# A minibinder against a Microbacteriaceae oxidoreductase domain

The target is an oxidoreductase FAD/NAD(P)-binding domain-containing protein from Microbacteriaceae.

Target sequence: MQLIAGGSGVVPLLAMARARAVADSAAPFRLLCSTRSPDDAMYADEISRLPPAAFTVSWVYTRQPPPGWPRTAGRVTDAELAQLCWPPAERPAVFVCGPTSFVEAVADALVRIGHEPARIRTERFGGSS

Starting minibinder: NRVRKKLNKFADELIKRASSLSPKERKILLEALKDHIKKQIEMQKKKSDDDKLSDDELIKQIKSQLVFIYDGFMEQ

Modelled complex:
């Protein structure tokens, strides 16, 4: 299963992840978190403690990455989605949550990469904020 | 309050649809849904009056989030 969070959109996605960890599910998850900076990263401590056998976590910083971060600040690219997410051949269920512009851009990019639109679920989180 | 009561009832209704889940899994999912409701109501209280949603808008938005969480848990 593929989870993709923009800003506070991590909140409902982490609710899924916590529930799956408590249920001791064996299904592997990938979580991609897009946030402005480490200071803006919600629940970073909890995310760092997710079981590594079940969760692969990737961070994208859009404005101010940590010192020494190997990636230039910016929104996630098609190439990065292809690299960091499950490939389309795995036919993952994809859940994208965040501001409207983030959700629309990521969903469009995932379809360009080859993901099935019917397997992509989106949720606008935090209203206009 | 009225908002939390309505949303908790909706979460209970979602769990009734989860016939494929074990009793343990239903309890886990219900707790996750109710915790999300609590957190969202607390976040709404912290917003300025200009940023606050009406009760009906908040209920609609949180219901959408609950369905989103439910669907993610059911995808196994």

All structures and binding changes described here are computational predictions, not experimental observations.

## A32R/E75K

The A32R/E75K variant is predicted to bind worse than the starting design. On the binder's second helix, R32 gains a hydrogen bond to the backbone of target A15. In the tail, however, K75 gives up E75's backbone hydrogen bond to target R20 and its packing against M1 and A93, and brings positive charge near R121. Repulsion may contribute, as may the contacts lost by binder I28 and H36.

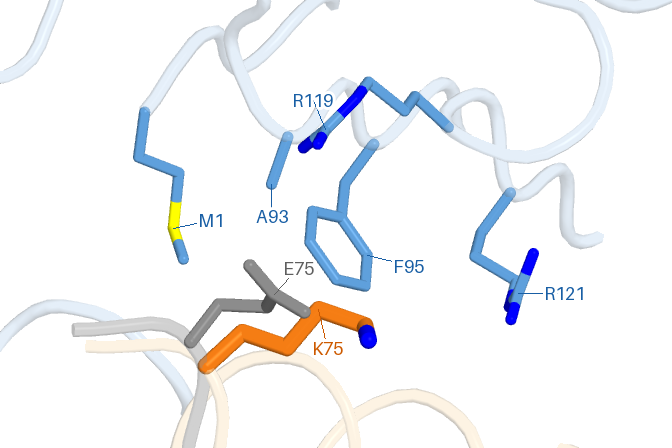
E75K near target M1, F95, R119 and R121, with the old side chain gray, the new one orange and target residues blue. In every panel, a dashed line is a polar contact in that particular model; some don't hold up in repeat predictions, and the text doesn't count them.

## F68Q/G72A

The predicted effect of F68Q/G72A is a large decrease in binding. F68, on the binder's third helix, nestles among target L13, M16, F95, C97 and R121 to E123, while G72 only grazes the surface. The variant cannot be placed reliably on the target. Polar glutamine probably suits this largely hydrophobic pocket poorly, though A72 may share the blame.

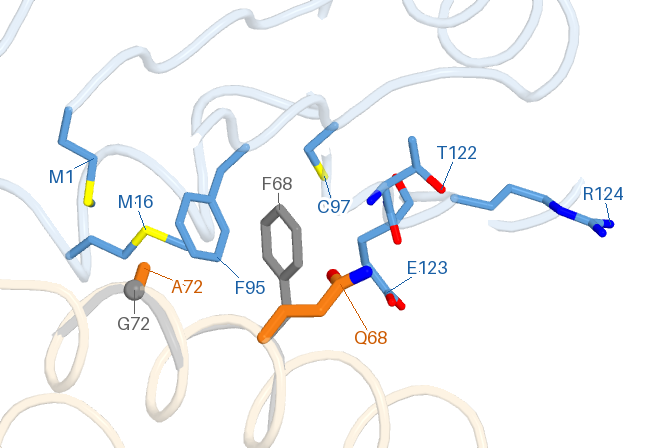
F68Q/G72A laid onto the earlier design's pose, near target M16, F95, C97 and E123.

## S64L/D71Q

Applied to this binder, S64L/D71Q is predicted to be detrimental. Each change removes a polar link from the third helix: leucine cannot make serine's hydrogen bond to target E123, and neutral glutamine keeps contact with target F95 but loses the salt bridge to R121. Either loss could account for the decline.

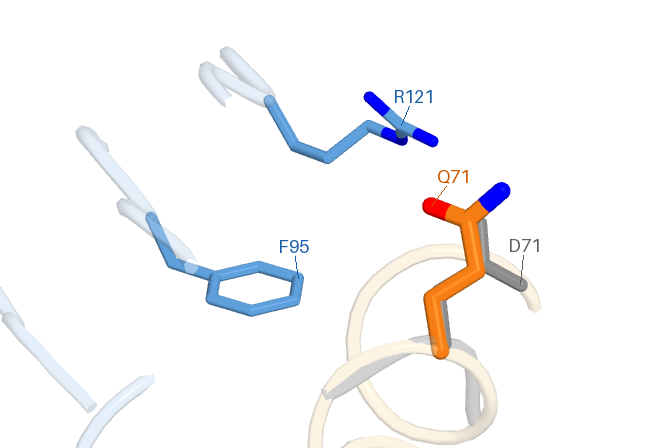
D71Q beside target F95 and R121.

## K24R/Q65S

The K24R/Q65S variant shows improved binding in the model and becomes the best design so far. Neither residue at binder position 24 holds a steady contact in this comparison. On the third helix, the smaller S65 still touches target F125 but no longer packs against E123. These contacts do not explain the gain.

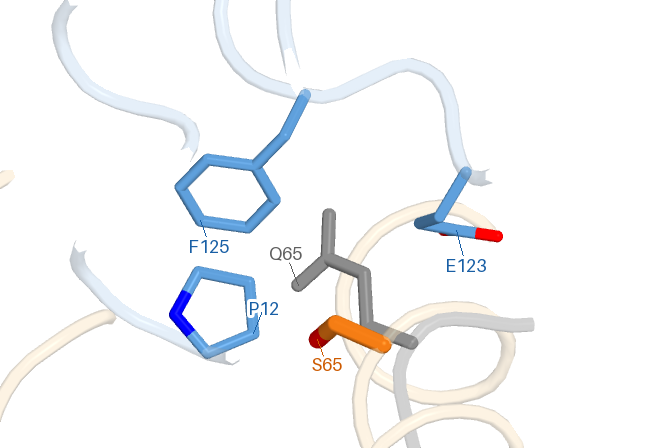
Q65S near target P12, E123 and F125.

## I28M/S64R

Following I28M/S64R, the target is expected to be bound far more weakly than by the best design so far. Binder I28 covers target A19, V22 and A23, whereas flexible methionine reaches only V22. R64 hardly meets target E123, despite their opposite charges, and serine's hydrogen bond is lost. The backbones of binder G72 and F73 also release target R20, suggesting a wider disturbance.

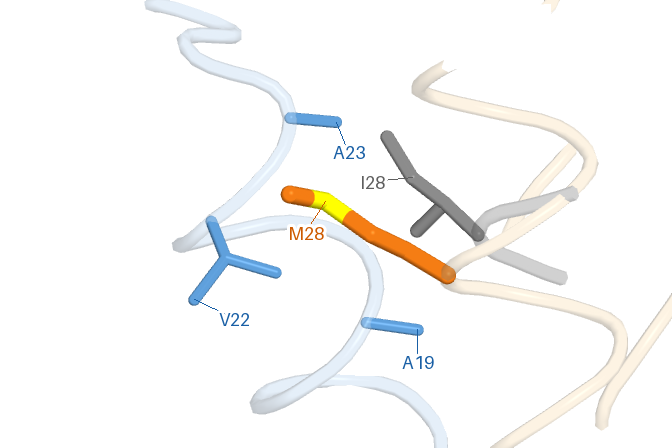
I28M beside target A19, V22 and A23.

## Q40H/F73Q

The Q40H/F73Q candidate is predicted to bind far worse. Binder H40 rests against target F125, as glutamine does. On the third helix, F73 lies across target A19, R20 and A23, but Q73 keeps only A19 and loses the backbone hydrogen bond to R20. Removing the ring is the likelier cause, and a new salt bridge from binder D35 to target R18 does not compensate.

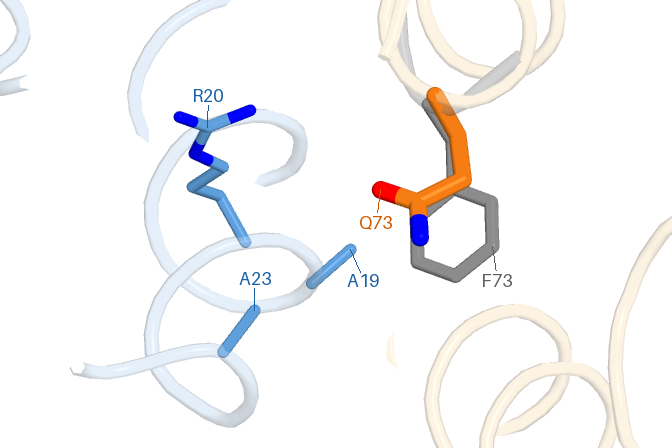
F73Q beside target A19, R20 and A23.

## E75A

For E75A, the computed binding is essentially unchanged, and the change is not kept. Alanine still touches target F95 but loses the contacts with M1 and A93, the hydrogen bond to R20 and a salt bridge to R119. This tail glutamate therefore seems to contribute less than its contacts suggest.

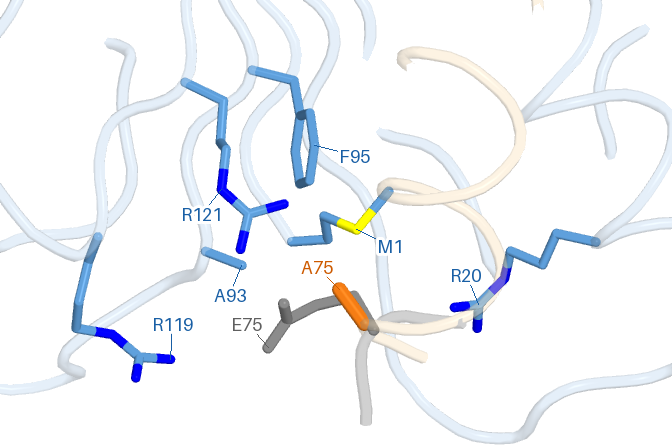
E75A near target M1, R20, F95 and R119.

## K39Y/F73W

In this binder, K39Y/F73W is predicted to be strongly detrimental. On the second helix, Y39 removes a positive charge near target R18 and packs against V11 and M42. Yet W73, like Q73, retains only target A19, and binder G72 loses its hydrogen bond to R20. Aromatic character alone appears insufficient at position 73, although neither substitution there is tested separately.

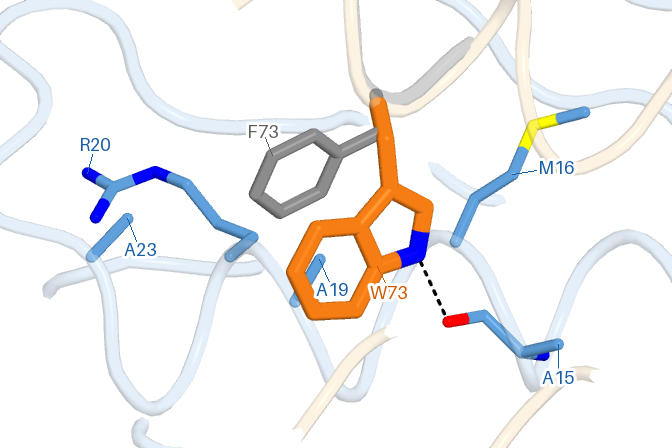
F73W near target A19, R20 and A23.

## Q76P

The Q76P variant shows improved predicted binding and becomes the best design so far. The binder's terminal glutamine has no steady partner, and proline only brushes target R20, while binder E75 loses contact with target F95. Proline may help by restricting the tail's motion, but the contacts offer no clear explanation.

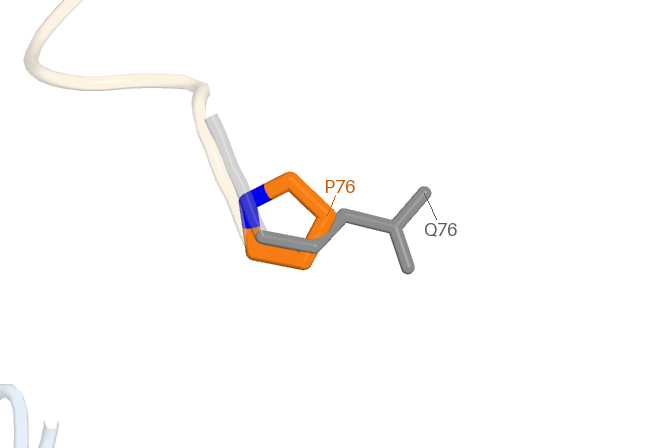
Q76P, with no target residue close enough to be drawn.

## I28L

With I28L, the target is expected to be bound less well than by the best design so far. Leucine keeps target V22 and A23 but loses A19, which methionine also misses. Since leucine and isoleucine are equal in size, the preference probably reflects shape, with isoleucine's branch near the backbone fitting this patch better.

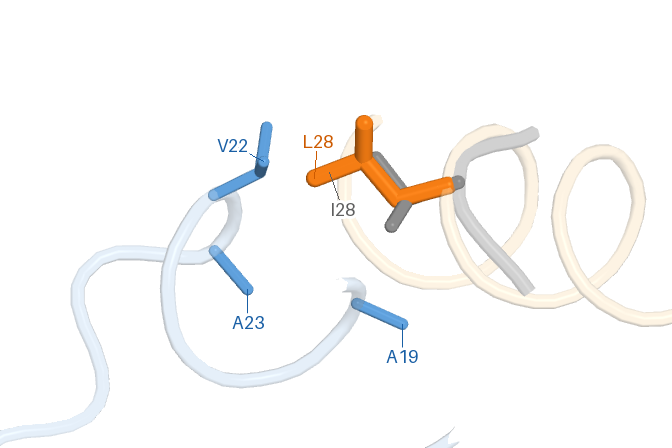
I28L beside target A19, V22 and A23.

## K5R/N8F

The K5R/N8F candidate is predicted to bind about as well and is set aside. Both positions lie on the binder's first helix and make no lasting target contact before or after, so the added aromatic ring finds no partner there.

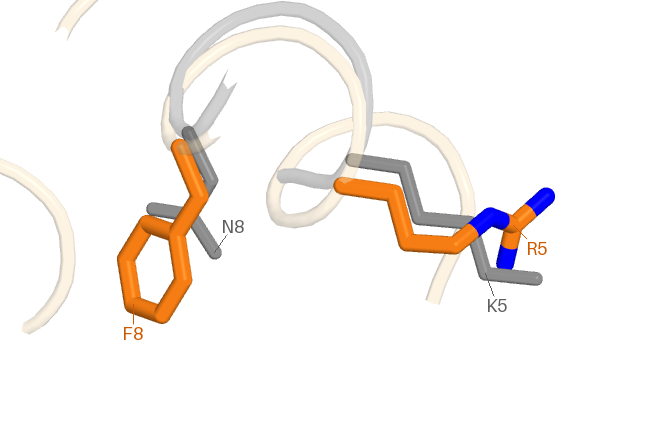
K5R/N8F, with no target residue close enough to be drawn.

## N1S/Q40L

The modelled effect of N1S/Q40L is an increase in binding, making this the best design so far. The binder's first residue stays clear of the target. On the second helix, L40 replaces a polar amide with a hydrocarbon against target F125, the more plausible source of the gain. Binder H36 and S65 lose contact with that ring, and H36 picks up target V11.

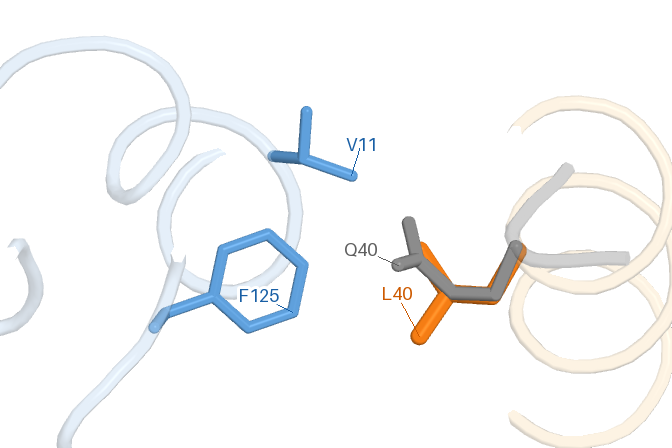
Q40L near target V11 and F125.

## E25K/V67A

Applied to this binder, E25K/V67A is predicted to be neutral and is not adopted. K25, on the second helix, gains contact with target A23, which offers no charge to pair with. Binder position 67 has no steady target contact as valine or alanine.

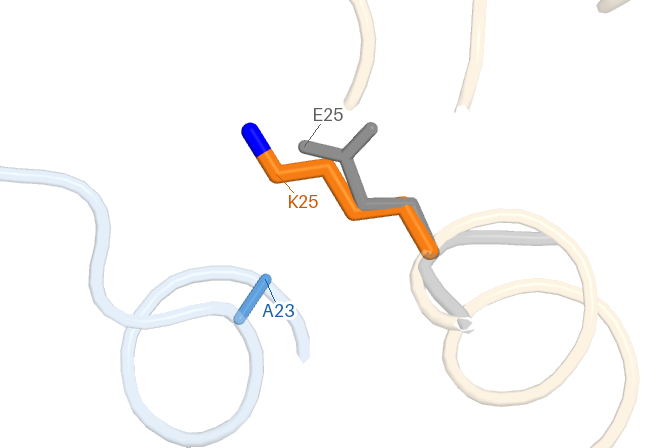
E25K beside target A23.

## K6E/R26K

The K6E/R26K variant shows little change in computed binding and is not retained. It reverses a charge on the first helix and preserves one on the second, at positions that never steadily engage the target.

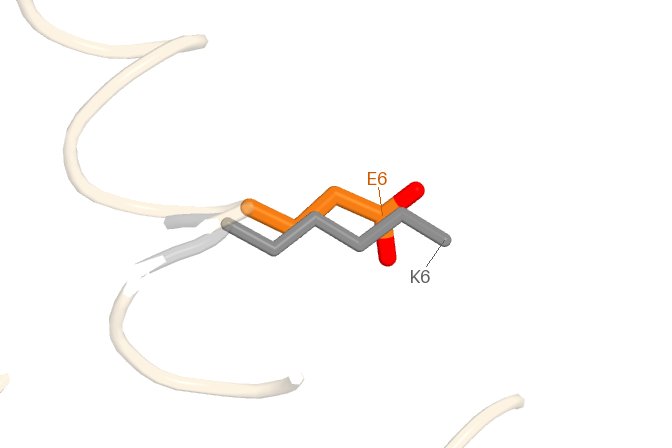
K6E, with no target residue close enough to be drawn.

## S54N/I62V

After S54N/I62V, the target is expected to be bound about as well as by the best design so far, which stays in place. Neither the binder's loop position 54 nor its third-helix position 62 holds a target contact. Binder S65 loses a backbone hydrogen bond to target E123 at no evident cost.

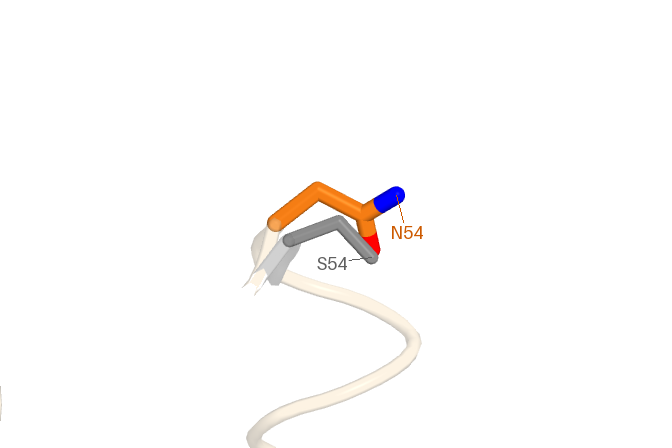
S54N, with no target residue close enough to be drawn.

## F68I/G72L

The F68I/G72L candidate is predicted to bind far worse. Binder I68 abandons most of phenylalanine's pocket and lies against target P12, E123 and F125. L72 keeps the backbone hydrogen bond to target R20 and now touches M16, F95 and R121, all former partners of F68. Binder S64 and S65 lose their hydrogen bonds to target E123, and binder R24 loses a salt bridge to target D24. A smaller anchor and a bulkier neighbor may together unseat the helix.

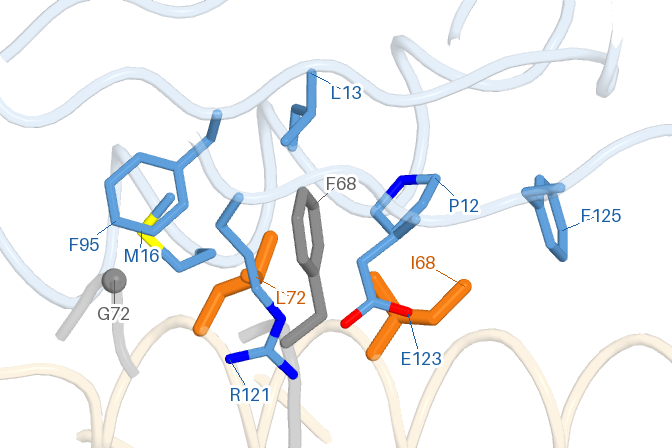
F68I/G72L among target P12, M16, F95, R121, E123 and F125.

## The best design overall

The final design carries N1S/K24R/Q40L/Q65S/Q76P. It has a confidently modelled interface and is predicted to bind far better than the start.

Final sequence: SRVRKKLNKFADELIKRASSLSPRERKILLEALKDHIKKLIEMQKKKSDDDKLSDDELIKQIKSSLVFIYDGFMEP

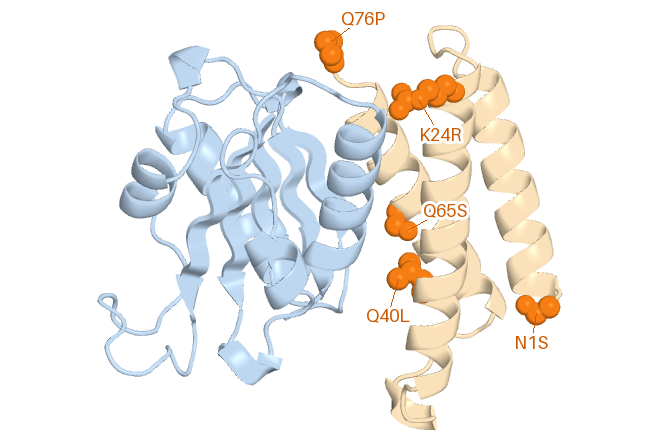
The final complex, with the target pale blue, the binder pale orange and side chains that differ from the start as orange spheres.

## What this target wants

The predictions favor a closely fitted hydrophobic center. Binder F68 fills the pocket around target M16, F95 and C97, with I69 alongside on P12, A15 and M16. Binder F73 and I28 cover the target helix around A19 and A23, and L40 meets target F125. The preference for isoleucine at 28 is tested directly, while the others rest on paired changes or, for I69, contacts alone.

Around this center, the favored binder has a small hydrogen-bonding residue at 64 for target E123, an acid at 71 for target R121, and glycine at 72, whose backbone joins that of F73 in holding target R20. Binder R24 reaches target D24 and the backbone of V22, serine suits position 65, and proline suits the end of the tail.

The predictions argue against replacing either interface phenylalanine, enlarging positions 64 or 72, or adding positive charge at 32 and 75 together. Extra contacts at the edge do not appear to repay a disturbed center.